Biochemist: The target is Gp323, or possibly one domain of it, and the binder is a nanobody.

Target sequence: MKQIDECLDRFFSGMPPLKHKWQARWHKDYSHIMILFHYQHVVLVYDTNEKKIQYEWWEVPTDKRGLDAAKEYLKRNNL

Starting nanobody: EVQLVESGGGVVQPGGSLRLSCVASRITIGSTNMAWYRQTPGNQRDWLATIFITGRLKYADSVKGRFTVSRDNAKNTVYLQMNSLRPEDTALYYCRDIRKRYWGQGTLVTVSS

Predicted complex (target, then binder):
């Protein structure tokens, strides 16, 4: 999913984010925890140290496609 | 505490080259994405390049073809080779673990005729 690949590639490159409906942020209290949003919804909470999903959620097919694409991105980049 | 120490800056003429080093402690540089940035007076830090865990490289358009990132896992060091330097490359240069919010002191590069 191109939008997820762009979103995460900028995030994990340390580049400034683009303003899109998909956004990744570091947790305010834990710098190794990534939070992936679709609009206002948390879709993925990911521990980049342990390489573990701490939370995942989807309601509609677009959430699921984005979530699956994010998992594939993380695996492909050994993140 | 985790520290990143940048070094290798100096004064060089236009067209010259410098190699910057970023030595890390308390993190393993090969286990995280590492990035280089620079900052000129009065401006925000600009992203320049990233070396991914996988070894994949990504560069800002402004430095592509002139700058090269590499790393030496045995020395826990990331390098920035800067060639064909221009006056606009004059800046304070920083390296960073992209998961961390701290910055080192940086290393100053001055390109002047």
């Amino acid at each position: 999913m191109k939008q997820i690949d762009e979103c995460l590639d900028r995030f994990f490159s340390g580049m400034p984010p683009l303003k899109h409906k998909w956004q990744a942020r570091w947790h305010k209290d834990y710098s190794h925890i990534m939070i992936l949003f679709h609009y206002q919804h948390v879709v993925l909470v990911y521990d980049t140290n342990e390489k573990k999903i701490q939370y995942e959620w989807w309601e509609v097919p677009t959430d699921k496609r984005g979530l699956d694409a994010a998992k594939e991105y993380l695996k492909r980049n050994n993140l | 505490e985790v520290q990143l120490v940048e070094s290798g800056g100096g004064v060089v003429q236009p067209g010259g080259s410098l190699r910057l080093s970023c030595v890390a402690s308390r993190i393993t540089i090969g286990s995280t994405n590492m990035a280089w940035y620079r900052q000129t007076p009065g401006n925000q830090r600009d992203w320049l390049a990233t070396i991914f865990i996988t070894g994949r490289l990504k560069y800002a358009d402004s430095v592509k073809g002139r700058f090269t990132v590499s790393r030496d896992n045995a020395k826990n060091t990331v390098y920035l080779q800067m060639n064909s330097l221009r006056p606009e490359d004059t800046a304070l240069y920083y390296c960073r673990d992209i998961r961390k919010r701290y910055w080192g002191q940086g290393t100053l590069v001055t390109v002047s005729s």

Where is the site?

Structural biologist: It includes a target helix from E6 to S13, the following G14 and M15, strand residue W26, loop residues such as S31, and the C-terminal end around N77. Numbering is sequential along each chain, not an antibody scheme. All structures and outcomes here come from computation rather than experiment.

Biochemist: The starting nanobody is our parent. How does it fare with F52→E/I53→V/K100→R?

Structural biologist: It ranks far lower, with no reliable pose. In the parent's CDR2, F52 rests on target S13 and I53 on target N78, while K100 in CDR3 only grazes target S31. Replacing a ring with a carboxylate near target D9 may be costly, but no change is isolated.

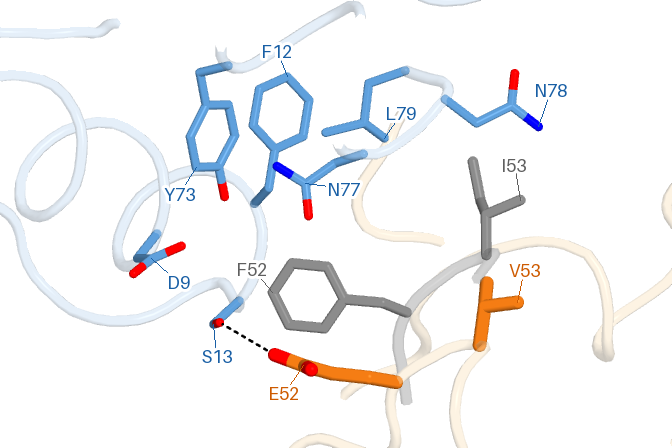
F52→E/I53→V near target D9, S13 and N78, with old side chains gray, new ones orange and target residues blue. In every panel, a dashed line is a polar contact in that particular model; the description keeps to bonds found in a majority of the models.

Biochemist: What about F52→Y/R56→W/I98→V?

Structural biologist: That ranks lower. Tyrosine still packs against target S13, but tryptophan loses R56's salt bridge to target D9 and hydrogen bond to target N77. In CDR3, V98 meets target G14 instead of F12 and W26. Binder W47, I53 and T54 also lose contacts.

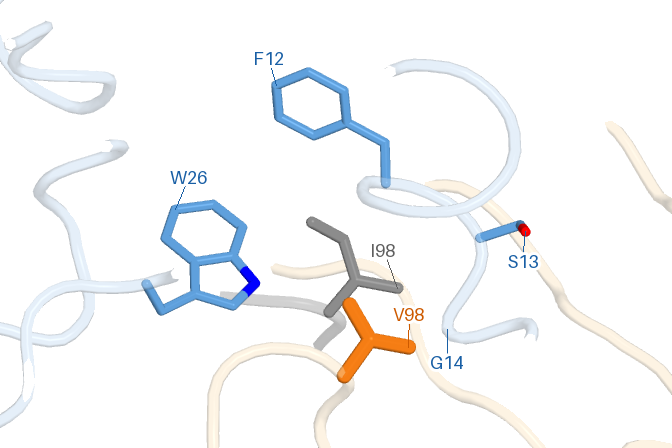
I98→V beside target F12, G14 and W26.

Biochemist: And K100→N alone?

Structural biologist: It ranks higher and becomes the parent. Asparagine makes no lasting target contact, though the neighboring binder R99 now packs against target H32. The contacts don't fully explain the gain.

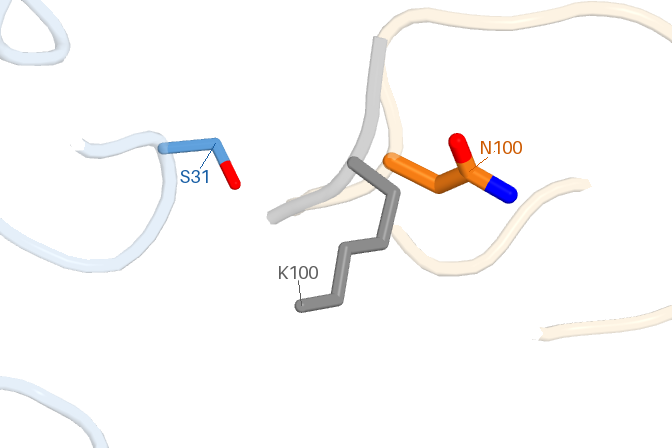
K100→N near target S31.

Biochemist: What does T50→S/R56→T/R101→N do?

Structural biologist: The variant ranks far lower. In CDR2, serine preserves T50's packing and hydrogen bond at target S13. However, T56 no longer reaches target D9 or N77, and N101 in CDR3 loses arginine's backbone hydrogen bonds to target H27 and K28 and its packing. Shortening both arginines probably accounts for the drop.

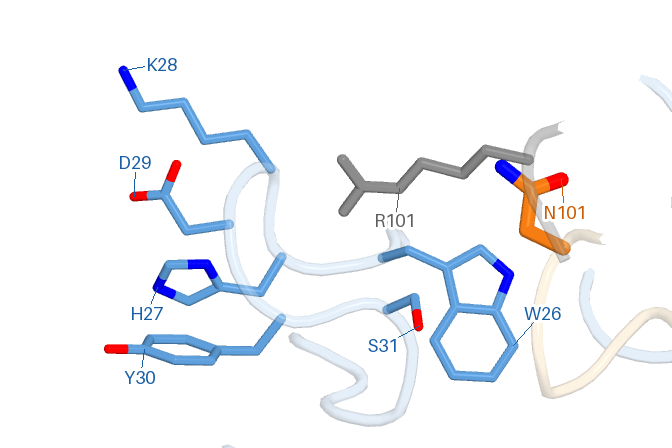
R101→N beside target H27, K28 and S31.

Biochemist: Next is T50→D/T54→V/R99→Y.

Structural biologist: It ranks far lower, and its placement is uncertain. The parent's T50 hydrogen-bonds to the backbone of target S13, T54 lies against target N77, and R99 contacts target W26, S31, H32 and N49. Aspartate may suit that backbone poorly, though any of the changes could be responsible.

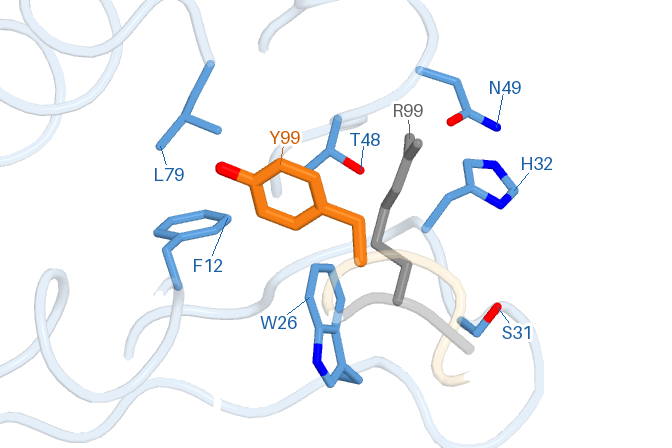
R99→Y, overlaid on the parent's pose, near target W26, H32 and N49.

Biochemist: How about I98→W?

Structural biologist: This ranks far lower, with no dependable pose. Isoleucine packs against the rings of target F12 and W26, and I infer that the space is too tight for an indole.

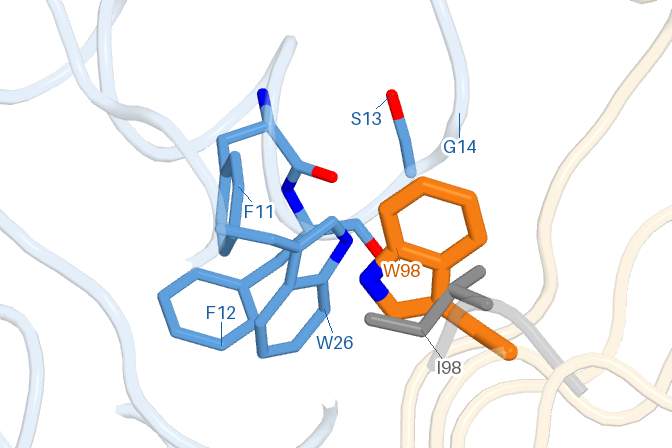
I98→W beside target F12 and W26.

Biochemist: What happens with T54→S?

Structural biologist: The design ranks lower. Threonine packs against target N77, whereas serine only brushes it. The hydroxyl remains, so the missing methyl group seems to matter.

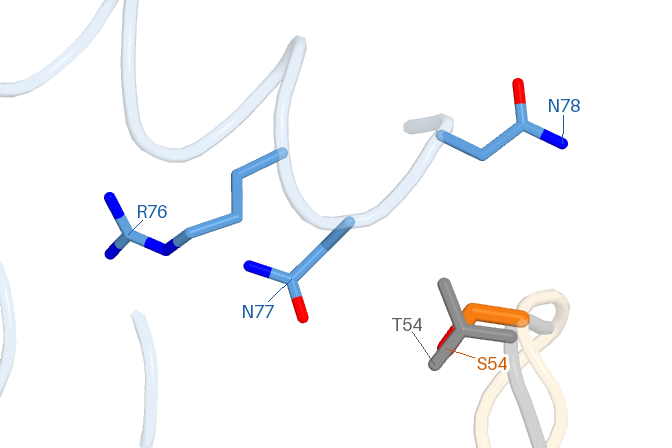
T54→S near target N77 and N78.

Biochemist: And K58→Y/R99→E/R101→N?

Structural biologist: Far lower in rank, without a trustworthy pose. The parent's K58, in CDR2, pairs with target D9 and lies against target M15. Tyrosine cannot form that salt bridge, and both CDR3 arginines go too, so the cause is unresolved.

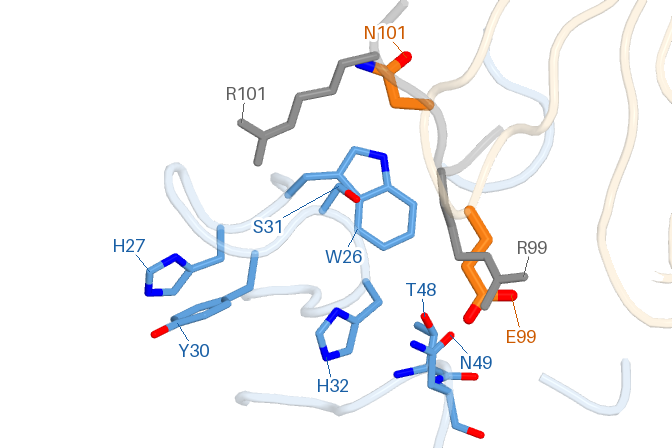
R99→E/R101→N, overlaid on the parent's pose, near target W26, H27 and S31.

Biochemist: Where does F52→S land?

Structural biologist: It ranks far lower and has no convincing pose. Phenylalanine covers target S13 with a broad face, which a small polar side chain presumably cannot replace.

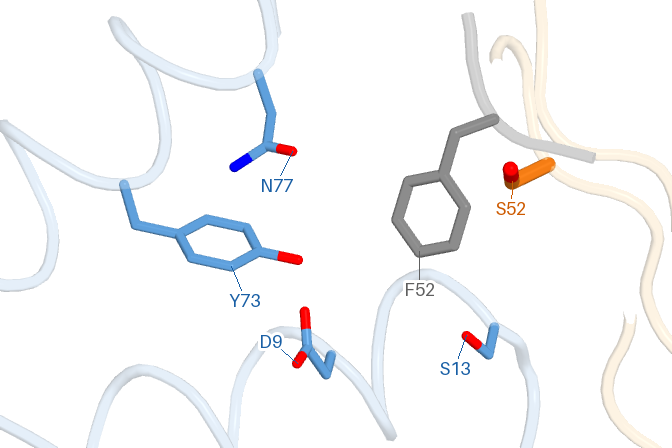
F52→S near target D9 and S13.

Biochemist: Then T50→H/T54→D/R99→V?

Structural biologist: That trial ranks far lower, with the pose in doubt. Histidine may crowd target S13 where threonine fits, aspartate puts a charge where T54 meets target N77, and valine cannot make R99's side-chain hydrogen bond to target N49. Their effects can't be separated here.

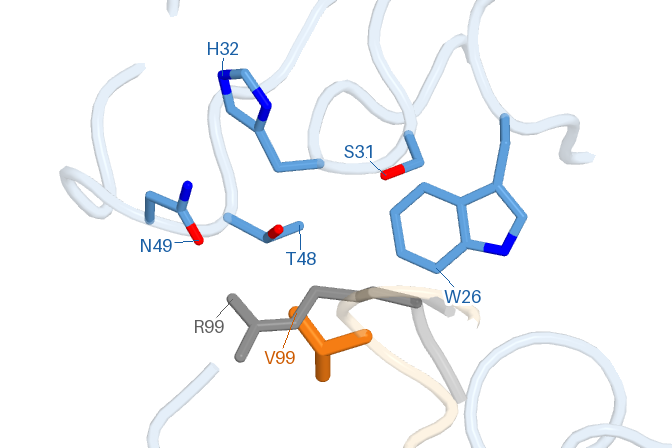
R99→V, overlaid on the parent's pose, near target W26, H32 and N49.

Biochemist: What comes of I53→A/T54→A/I98→F?

Structural biologist: It ranks far lower, and no clear pose emerges. The alanines trim side chains facing target N77 and N78, while phenylalanine may crowd target F12, as tryptophan seems to.

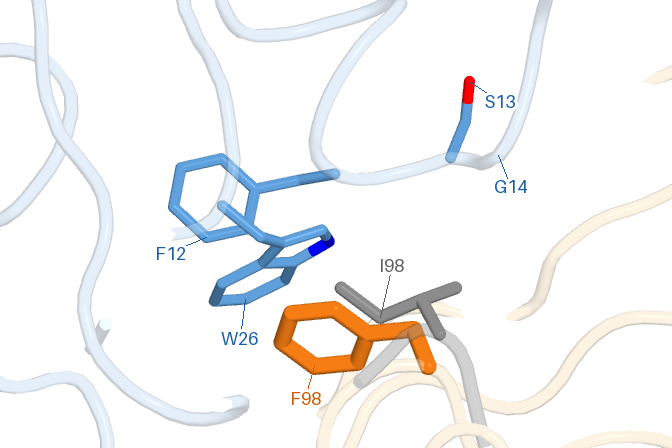
I98→F beside target F12 and W26.

Biochemist: Consider F52→I/T54→Y/R101→S.

Structural biologist: Another design that ranks far lower and cannot be placed reliably. It removes the ring over target S13, adds bulk beside target N77, and shortens the side chain reaching target H27 and K28. Any of these could contribute.

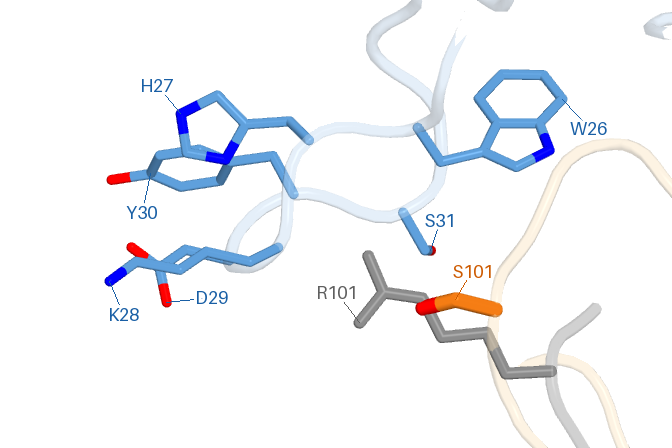
R101→S near target H27, K28 and S31.

Biochemist: And K58→H/R99→V/R101→Q?

Structural biologist: This ranks higher and is the new parent. H58 trades the salt bridge for packing on target D9 and a hydrogen bond to target S13. V99 only skims target W26, T48 and L79. Q101 leaves target H27 and K28 to pack against and hydrogen-bond with target W26, also bonding to the backbone of target S31. Binder I53 gains target L79. No single change can take credit, but neither CDR3 arginine is indispensable.

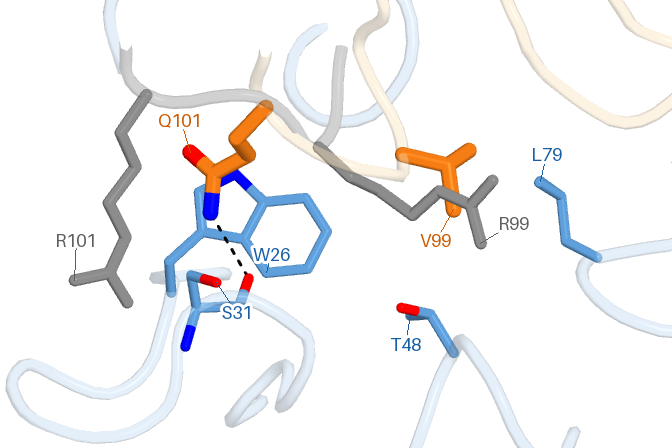
R99→V/R101→Q, with the old binder overlaid on the new pose, near target W26, S31 and L79.

Biochemist: What does F52→G give?

Structural biologist: A far lower rank and no credible pose. The ring packs against both target F12 and S13 in this parent. Glycine removes that surface and may also loosen CDR2.

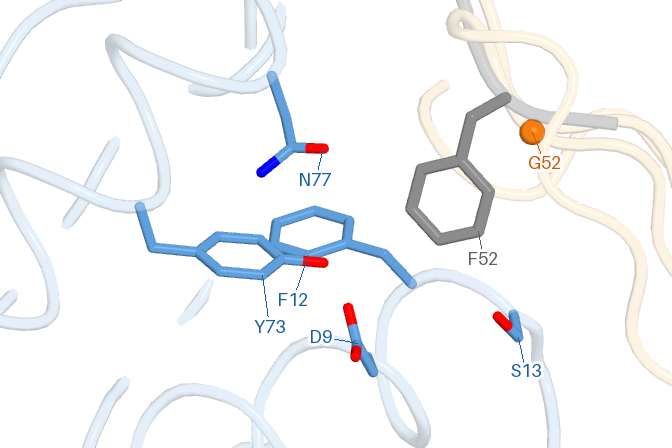
F52→G beside target F12 and S13.

Biochemist: How about A35→F/T50→Y/T54→V?

Structural biologist: It ranks far lower, again without a settled pose. A35 in CDR1 just reaches target S13, where T50 sits snugly, so two added rings probably overcrowd that spot. Valine also removes the hydroxyl near target N77.

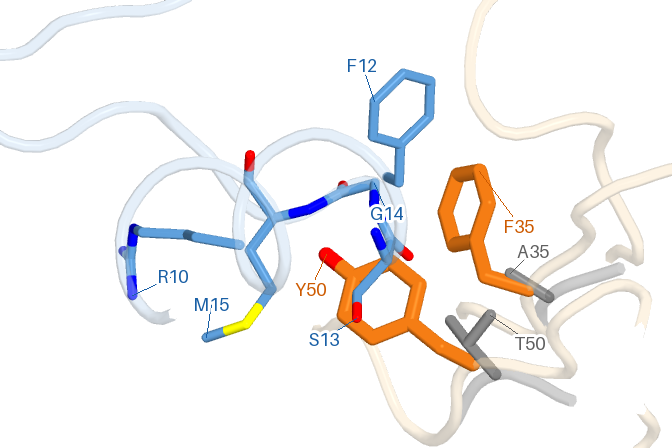
A35→F/T50→Y, overlaid on the parent's pose, near target S13, G14 and M15.

Biochemist: And I29→V/H58→R/V99→L?

Structural biologist: That ranks higher and takes over as parent. Position 29 in CDR1 has no steady target contact either way. R58 gives up histidine's hydrogen bond to target S13 but forms salt bridges with target E6 and D9 and packs against M15, despite the like charge of target R10 nearby. The longer L99 packs against target F12 and L79. These gains plausibly outweigh the loss of I53's packing on target L79 and Q101's hydrogen bond to target W26, though the changes come together.

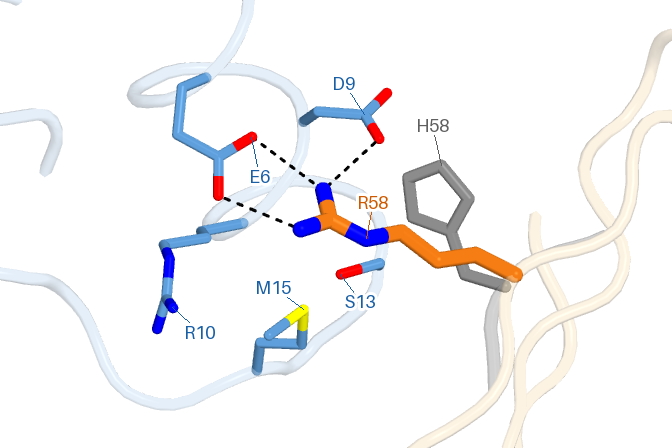
H58→R near target E6, D9, R10 and M15.

Biochemist: What about I98→V alone?

Structural biologist: It ranks about level, so the parent stays. Valine keeps isoleucine's packing on target F12 and S13 and adds G14, while binder Y37 and W47 stop packing against that glycine. The exchange appears to cancel out.

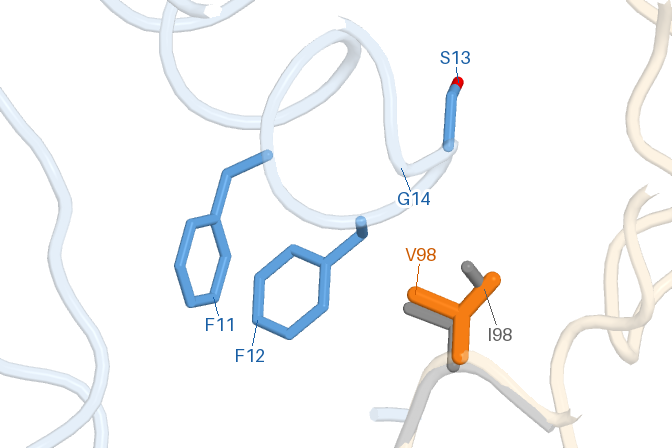
I98→V beside target F12, S13 and G14.

Biochemist: Which design is best overall?

Structural biologist: The one carrying I29→V/K58→R/R99→L/K100→N/R101→Q. It ranks far higher than the start, with a confidently predicted interface.

Its sequence: EVQLVESGGGVVQPGGSLRLSCVASRITVGSTNMAWYRQTPGNQRDWLATIFITGRLRYADSVKGRFTVSRDNAKNTVYLQMNSLRPEDTALYYCRDILNQYWGQGTLVTVSS

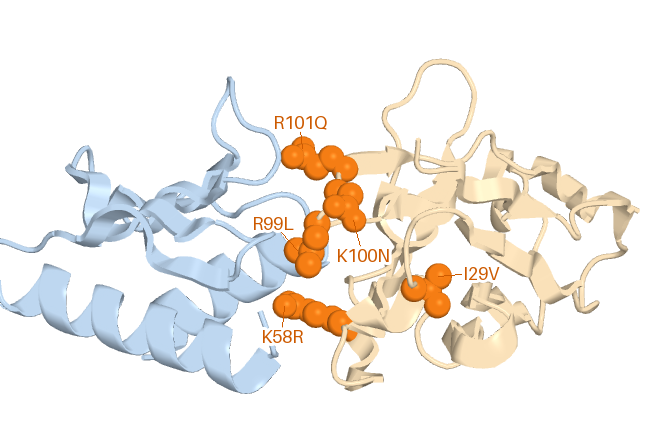
The whole final complex, with the target pale blue, the binder pale orange and side chains differing from the start as orange spheres.

Biochemist: So what does this target want from a binder?

Structural biologist: The predictions favor a close fit around target F12 to G14, whose backbone makes hydrogen bonds with binder N33, Y37, W47 and T50. They favor a small hydroxyl side chain at binder 50, an aromatic ring at 52 over target S13, and threonine at 54 against target N77. Arginines at 56 and 58 suit the acidic patch of target E6 and D9, although histidine is tolerated at 58.

In CDR3, they favor isoleucine or valine at 98 against target F12. The best design also has leucine at 99 reaching target L79, asparagine rather than lysine at 100, and glutamine at 101 against target W26, with the choices at 99 and 101 supported only in combination.

The clearest things to avoid are losing the ring at 52, putting a large aromatic at 98 and trimming 54 to serine. The combined changes also caution against bulk or negative charge at 50 and against removing the arginine at 56.